Editing an antibody against an NHLP leader peptide family protein

The target is a protein of the NHLP leader peptide family of natural products, from Desulfovibrio sp., and its sequence may cover only one domain.

Target sequence: MTAELDKSWRRVVAKAWADAAFKERLLDDPEGVLRAEGLVLPAGRTARVIEAGPDEALFVLPPQPAAHGGPAAEEERISPIMI

The binder is an antibody Fv, with residues numbered sequentially along each chain.

Starting design: VH: QVQLVQSGAEVKKPGSSVKVSCKASGGTLYDHKVGWVRQAPGQGLEWVGSVVPIRFIINYARKFQGRVTITADKSSNIAYMELTSLRFEDTAVYYCARDNIDLSDDPLGLFSHIFDVWGQGTTVTVSS VL: QSALTQPPSASGSPGQSVTISCTGTYNDFGPFLIISWYQQHAGKVPKLMIFEGDDLASGVPDRFSGSKSGNTASLTVSGLQAEDEADYYCSSSSFFKQTLVFGGGTKLTVL

In silico complex, binder last:
Amino acid sequence: MTAELDKSWRRVVAKAWADAAFKERLLDDPEGVLRAEGLVLPAGRTARVIEAGPDEALFVLPPQPAAHGGPAAEEERISPIMI
Amino acid sequence: QVQLVQSGAEVKKPGSSVKVSCKASGGTLYDHKVGWVRQAPGQGLEWVGSVVPIRFIINYARKFQGRVTITADKSSNIAYMELTSLRFEDTAVYYCARDNIDLSDDPLGLFSHIFDVWGQGTTVTVSS
Amino acid sequence: QSALTQPPSASGSPGQSVTISCTGTYNDFGPFLIISWYQQHAGKVPKLMIFEGDDLASGVPDRFSGSKSGNTASLTVSGLQAEDEADYYCSSSSFFKQTLVFGGGTKLTVL
Repeated sequence: MTAELDKSWRRVVAKAWADAAFKERLLDDPEGVLRAEGLVLPAGRTARVIEAGPDEALFVLPPQPAAHGGPAAEEERISPIMI
Repeated sequence: QVQLVQSGAEVKKPGSSVKVSCKASGGTLYDHKVGWVRQAPGQGLEWVGSVVPIRFIINYARKFQGRVTITADKSSNIAYMELTSLRFEDTAVYYCARDNIDLSDDPLGLFSHIFDVWGQGTTVTVSS
Repeated sequence: QSALTQPPSASGSPGQSVTISCTGTYNDFGPFLIISWYQQHAGKVPKLMIFEGDDLASGVPDRFSGSKSGNTASLTVSGLQAEDEADYYCSSSSFFKQTLVFGGGTKLTVL
């Protein structure tokens, strides 16, 4: 994750923890809210934001590589923790 | 330009208490985090604790929990740090500092400790 | 939060570059640690130089730069000048604990 992406994301988290209405909008329309906050997704990517419970560990299963002729995905750094 | 002016040097006996003041001028403390940092002679910087006056949030370093009280007074624009049960090792310069984030604009200030404005320091000497 | 480890000293000649490291040992969430750097001349108050890992504080020349990789943050001073001789402290602020920890400090000598 780039330093600028880290900074943008922690500001979004700070807002969500400080403002319940903002948090609800973020969970409902993550792509719209993230774009408004300056987080630009790569072309063709969608976004999900998941709020972890206080005693919850979240594991992200990466997409299965395509079997034939699909785009070869270079390994992208995925943040394993969202709390 | 915001300035922080602290109360004068103190000489205290072991077991006593000290209360250091930090007055802001040219800006407010109310909507910024205010932190307290000390430095023993020849030693490094050590965080004591912080207050977020607008939210009434106070955090102390574990080492000082139970002996320190940090407060802020909105009307006078003064923050205070009181340290009790003083020991010889509490001899240090005590600084107040203000976080650069205005909490009315950016909630990141609730979680950051980015101290851009510092008081001149208050020397507290604990000796018998 | 764990203690932050800095080398006790660093040195360089005028015009050279010096890098000071700051290493933590925590399993914290990387984006949720805010790293800052402070300069302190002898007998003076600390001055904020770098915040959020790599942002320059107001009035700080751009020959100061910061970076972070894994559990290590770095302060680099290029074009070293006599006035850069000072103690340098890193700090780490934790979102989850709402605490601050300083490194032990590095005395930078300009030869």

The site is a helical stretch of the target, running from A3 to A18, plus loop residues near the C-terminus. Its K7, R10, R11 and K15 are positively charged, D6 is negative, and W9, V13, A14 and W17 offer nonpolar surface. All structures and binding outcomes here come from computation, and none has been measured.

What happens in the first round, with light-chain G53D and F95M? G53 has no lasting contact with the target, while F95 rests against the target's R10 and W17. The design ranks far higher, and both edits are kept. D53 forms a salt bridge with R10, and M95 retains the contacts of the ring it replaces. The added charge pairing is a plausible reason, though this round cannot separate the two edits.

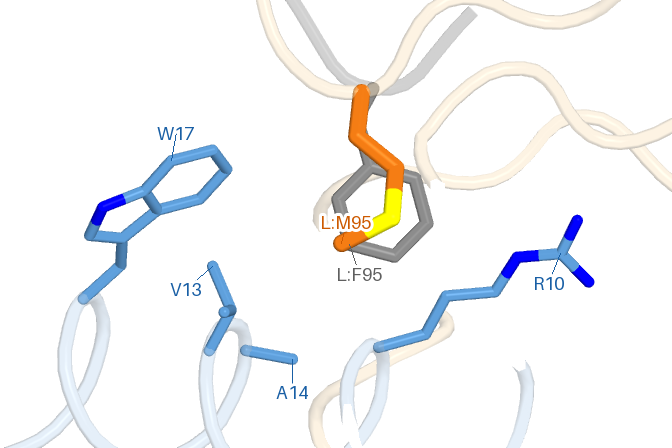
Light-chain F95M beside the target's R10, V13, A14 and W17, with the old side chain gray, the new one orange and target residues blue. Each close-up shows one of several predicted models, with close polar atoms joined by dashes; some don't hold up in repeat predictions, and the text doesn't count them.

How do light-chain F32I, E52Q and D54S fare together? F32 lies against the target's W9 and V13, E52 forms salt bridges with R10 and R11, and D54 forms one with K7. Computed binding goes down, and the edits are dropped. The binder shifts, I32 and S54 only graze the target, and Q52 hydrogen-bonds to R10. Heavy-chain D106 also loses its bridge to R11. Removing acids from a positive surface probably contributes.

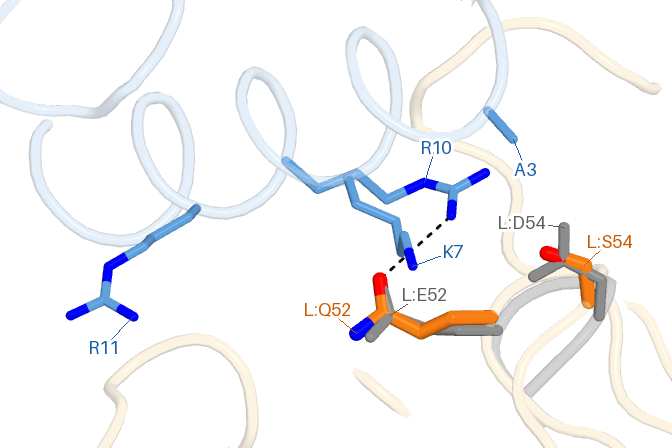
Light-chain E52Q and D54S with the target's A3, K7, R10 and R11.

What about heavy-chain P107W with light-chain I34D and D54W? P107 sits against the target's A14 and K15, I34 against R10, and D54 pairs with K7. This variant ranks far lower and is set aside. It has no reliable modelled placement, so its contacts cannot explain the result. Two bulky tryptophans might crowd the interface, but that is a guess.

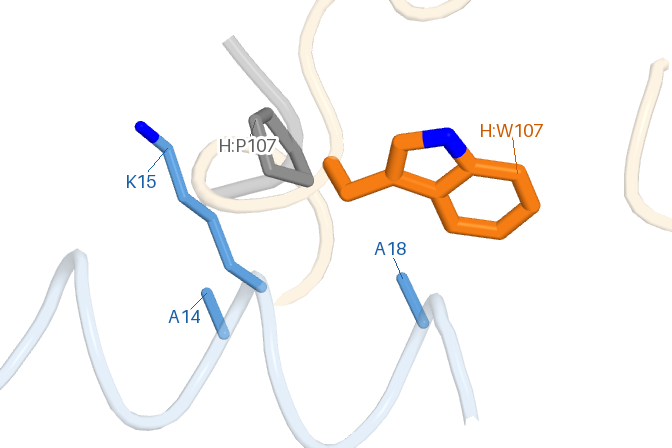
Heavy-chain P107W, overlaid on the earlier design's pose, near the target's A14, K15 and A18.

The next round combines heavy-chain D106Y and L108I with light-chain F96I; what follows? D106 bridges to the target's R11, L108 touches A14, and F96 touches W17. The edits are predicted to be harmless but bring no clear gain, so none is kept. Y106 lies against R11 and hydrogen-bonds to it, I108 reaches R10, R11 and A14, and I96 still meets W17. These contacts may make up for the lost salt bridge.

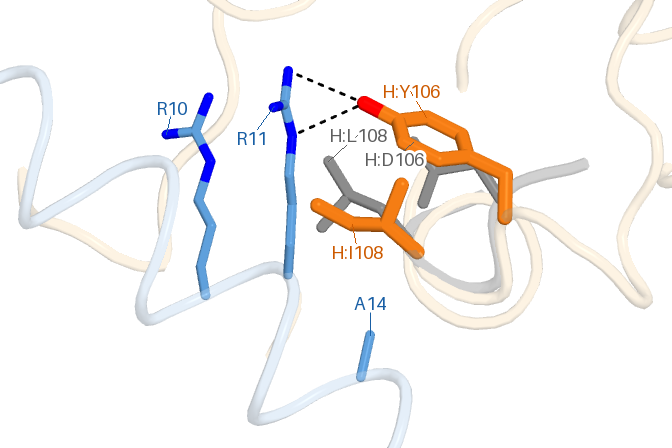
Heavy-chain L108I and D106Y with the target's R10, R11 and A14.

What do light-chain E52D and D53Y do? E52 pairs with the target's R10 and R11 and makes a backbone hydrogen bond with K7, while D53 pairs with R10. The variant is predicted to bind worse and is discarded. D52 holds on to K7 and R10 but no longer bridges to R11, and Y53 finds no stable partner. Aspartate is a carbon shorter than glutamate, so lost reach and lost charge may both matter.

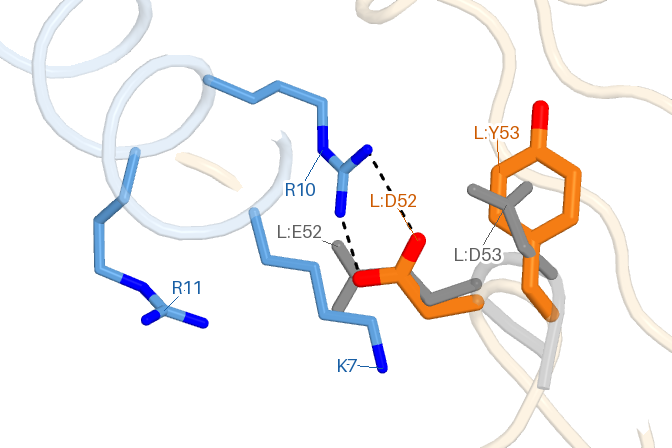
Light-chain E52D and D53Y with the target's K7, R10 and R11.

How does light-chain F32L perform alone? The F32 ring contacts the target's W9 and V13. Computed binding goes up, and this becomes the best design so far. L32 settles against R10 and V13, while neighboring P31 picks up W9. Leucine's smaller side chain may fit this spot more comfortably. Isoleucine made only faint contact here earlier, but other edits accompanied it, so that comparison is uncertain.

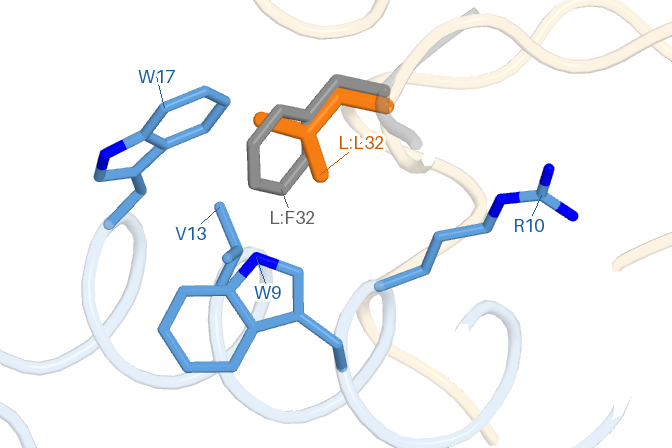
Light-chain F32L, with the old binder overlaid on the new pose, near the target's W9, R10, V13 and W17.

What comes of heavy-chain F111L with light-chain E52D? F111 covers the target's A14 and W17, and E52 touches K7 while bridging to both arginines. The pair ranks far lower and is left behind. L111 still meets A14 and W17, but D52 only brushes K7 and R10, and light-chain M95 loses W17. The missing salt bridges again suggest that glutamate's length matters, although losing the aromatic ring could share the blame.

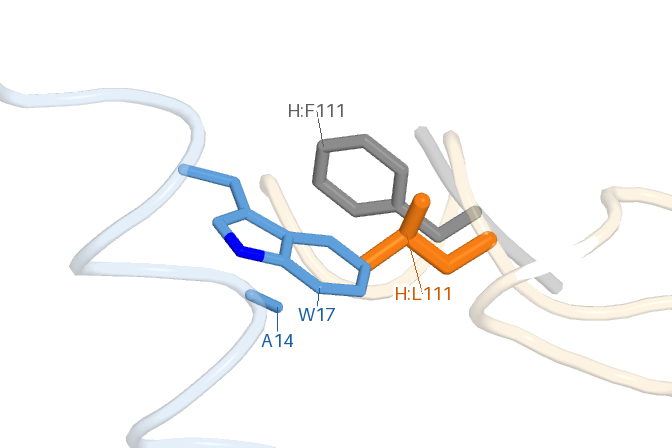
Heavy-chain F111L with the target's A14 and W17.

And heavy-chain F111Y by itself? It adds just a hydroxyl to the ring that lies on the target's A14 and W17. The edit is predicted to be harmful, so phenylalanine stays. Y111 contacts R11 and A14 and leaves W17, while heavy-chain D106 and light-chain E52 both lose their bridges to R11. The hydroxyl seems to move the ring and disturb the charge pairs nearby.

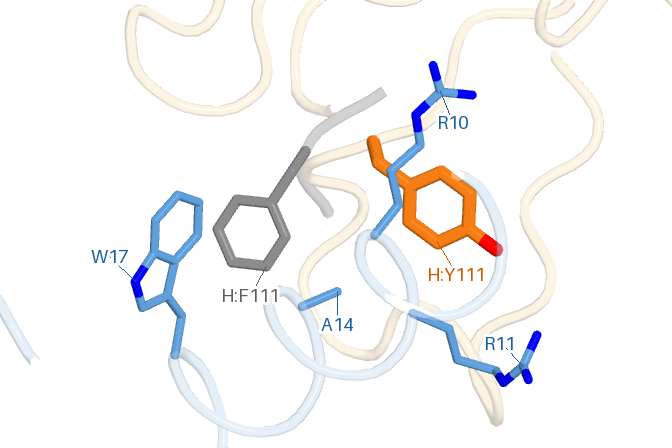
Heavy-chain F111Y with the target's R10, R11, A14 and W17.

What if heavy-chain F111Y comes with light-chain A57P? F111 again starts on A14 and W17, whereas A57 has no regular contact with the target. This also ranks lower than the best design so far, and neither edit is kept. P57 engages nothing, and the same W17 contact and R11 bridges disappear, which points to the tyrosine.

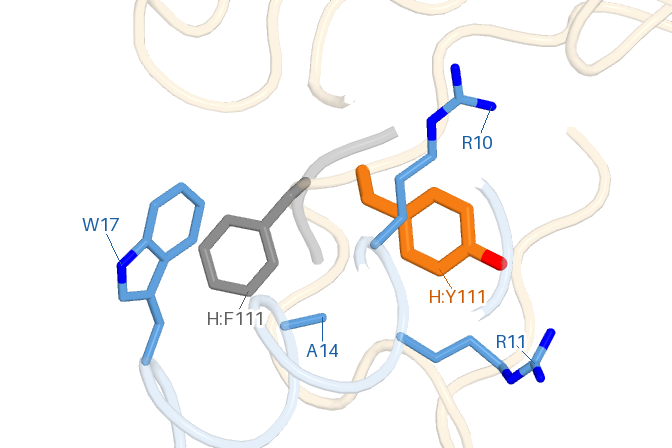
Heavy-chain F111Y, from the variant carrying light-chain A57P, with the target's R10, R11, A14 and W17.

What is the effect of heavy-chain F56G? F56, in CDR-H2, does not consistently touch the target. Computed binding stays about level, and the edit is not adopted. G56 makes no contact either, which likely explains why a whole ring can go unmissed.

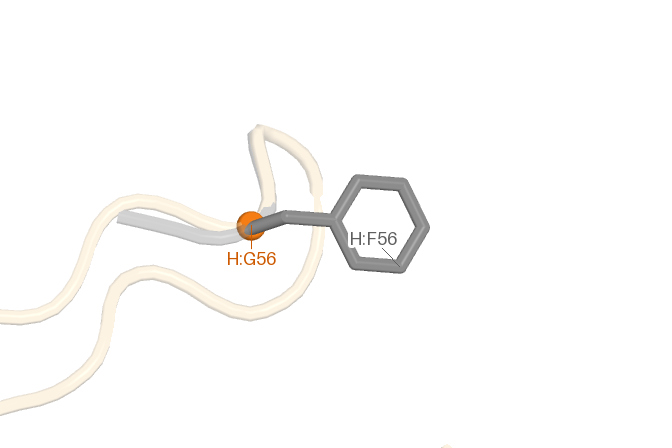
Heavy-chain F56G, with no target residue near enough to draw.

How about heavy-chain Y30S in CDR-H1? Y30 has no steady partner on the target. The design ranks much the same, and tyrosine remains. S30 also stays out of contact, suggesting that this position contributes little to the interface.

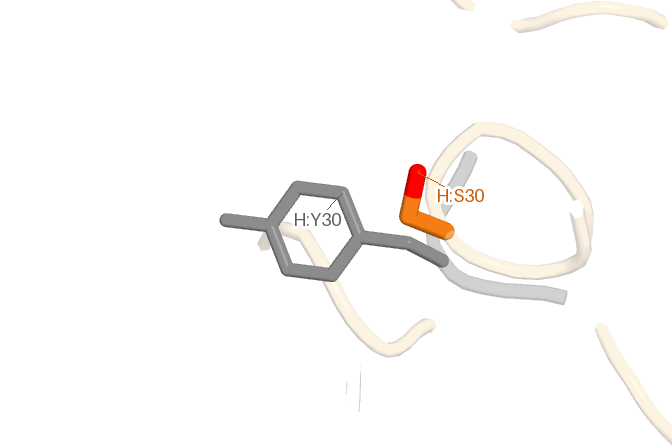
Heavy-chain Y30S, with no target residue close enough to show.

What does light-chain D53R bring? D53 bridges to the target's R10 but also sits near the like-charged D6. The edit is predicted to be very harmful and is dropped. R53 touches A3 and hydrogen-bonds to its backbone, yet places a positive charge beside K7 and R10. Light-chain P31 loses D6 and W9, and L32 loses R10. Attraction turned into repulsion is the likely cause, supporting the value of the aspartate from the first round.

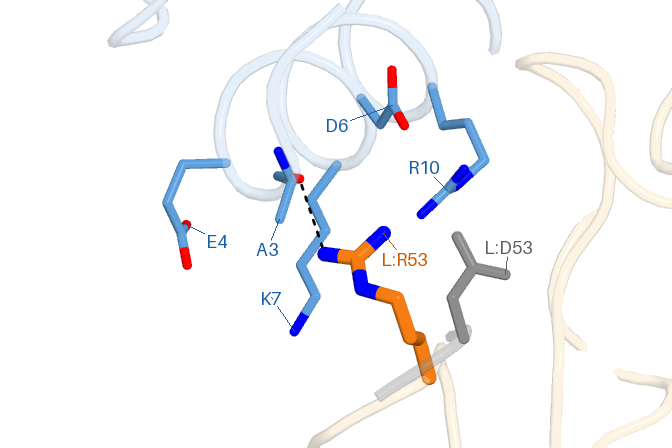
Light-chain D53R with the target's A3, E4, D6, K7 and R10.

Where do heavy-chain V52I and D116A with light-chain F96I lead? V52 and D116 have no persistent target contacts, while F96 lies against W17 and I83. The variant is predicted to bind better, and all three edits are carried forward. I52 and A116 remain out of contact, I96 lightly touches W17, I81 and M82, and heavy-chain L108 gains R11. The contacts give no clear explanation, and F96I appeared earlier in a combination without a gain, so no single edit earns the credit.

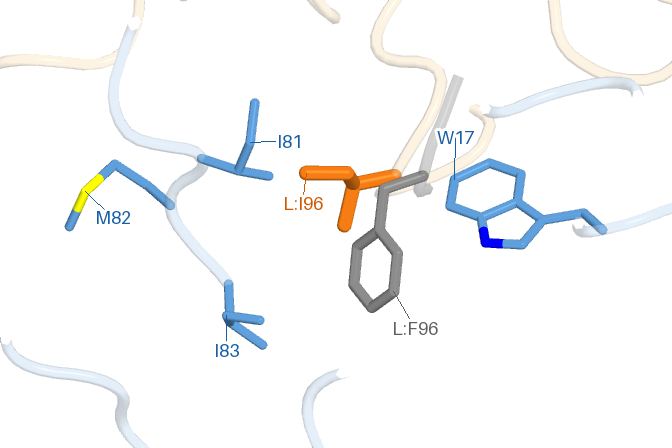
Light-chain F96I with the target's W17, I81, M82 and I83.

What happens with light-chain P31R? P31 nestles against the target's D6 and W9 and makes a backbone hydrogen bond to R10. The design ranks lower, so proline stays. R31 keeps those contacts and adds a salt bridge with D6, though heavy-chain L108 loses R11. Perhaps proline's rigidity supports the loop, or another positive charge is costly near R10. An extra salt bridge does not guarantee a better prediction.

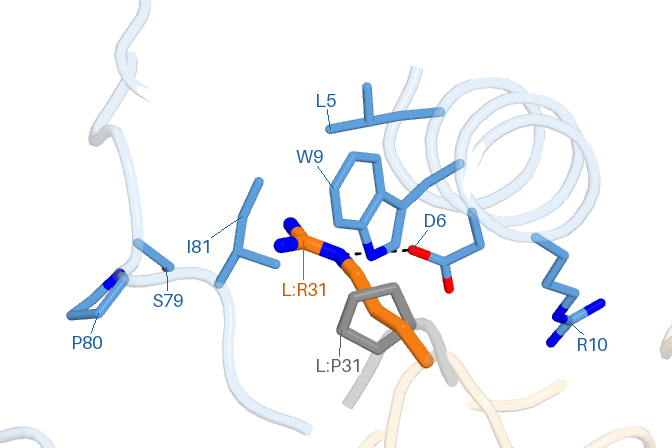
Light-chain P31R with nearby target residues, including D6, W9, R10 and I81.

How do light-chain L33I and D54E compare with the best design so far? L33 hydrogen-bonds to the target's R10 through the backbone, and D54 bridges to K7. Computed binding hardly moves, and the edits are not retained. I33 preserves the hydrogen bond, which needs no particular side chain. E54 gives up the K7 bridge to lie against A3, near the like-charged E4, while light-chain K68 gains a bridge to D6. These changes may offset each other.

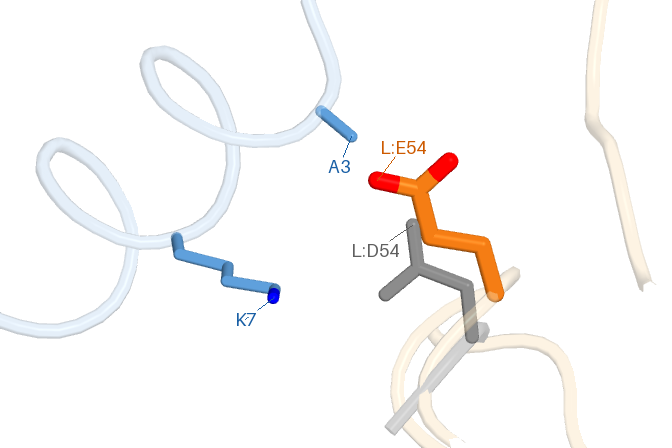
Light-chain D54E with the target's A3 and K7.

What results from heavy-chain D106L and L108P? Both original residues engage the target's R11, D106 by a salt bridge and L108 by packing. Computed binding falls sharply, and the pair is discarded. L106 has no lasting contact, P108 touches A14 instead, and light-chain E52 loses its R11 bridge too. Tyrosine at 106 could still hydrogen-bond to R11, but leucine's side chain cannot. Leaving R11 without these partners probably hurts, and proline may also reshape the loop.

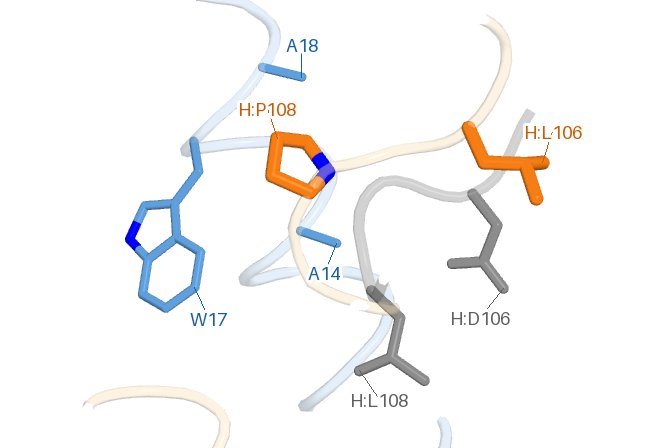
Heavy-chain L108P and D106L, with the old binder overlaid on the new pose, near the target's A14, W17 and A18.

The best design overall carries light-chain F32L, G53D, F95M and F96I with heavy-chain V52I and D116A. It ranks far higher than the start, and its interface is predicted with confidence.

Final design: VH: QVQLVQSGAEVKKPGSSVKVSCKASGGTLYDHKVGWVRQAPGQGLEWVGSVIPIRFIINYARKFQGRVTITADKSSNIAYMELTSLRFEDTAVYYCARDNIDLSDDPLGLFSHIFAVWGQGTTVTVSS VL: QSALTQPPSASGSPGQSVTISCTGTYNDFGPLLIISWYQQHAGKVPKLMIFEDDDLASGVPDRFSGSKSGNTASLTVSGLQAEDEADYYCSSSSMIKQTLVFGGGTKLTVL

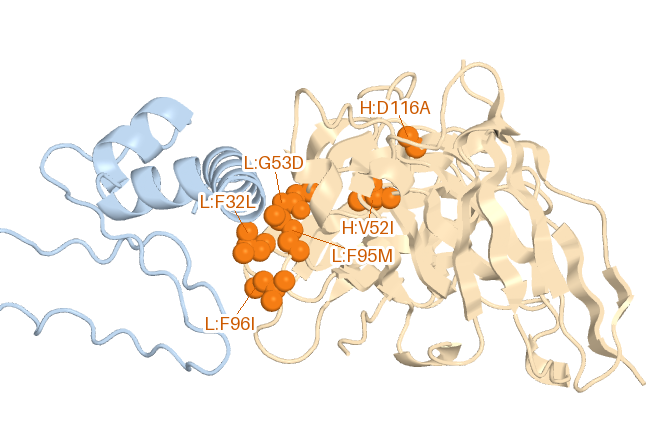
The whole final complex, with the target pale blue, the binder pale orange and side chains that differ from the start as orange spheres.

So what does this target want? The predictions favor acidic partners for its K7, R10 and R11. Light-chain 52 does best as a glutamate spanning both arginines, with aspartate at 53 for R10. Light-chain D54 and D55 pair with K7, though 54 appears to tolerate glutamate. Heavy-chain 106 seems to need a polar partner for R11.

Around those charges, the predictions favor well-fitted nonpolar side chains: heavy-chain F111 on A14 and W17, P107 on A14 and K15, and L108 on R11, with light-chain P31 on D6 and W9, I34 on R10, and L32 and M95 on R10 and V13. They argue against arginine at light-chain 31 or 53, tyrosine at heavy-chain 111, and combinations that shorten light-chain E52, remove its charge or strip R11 of its partners.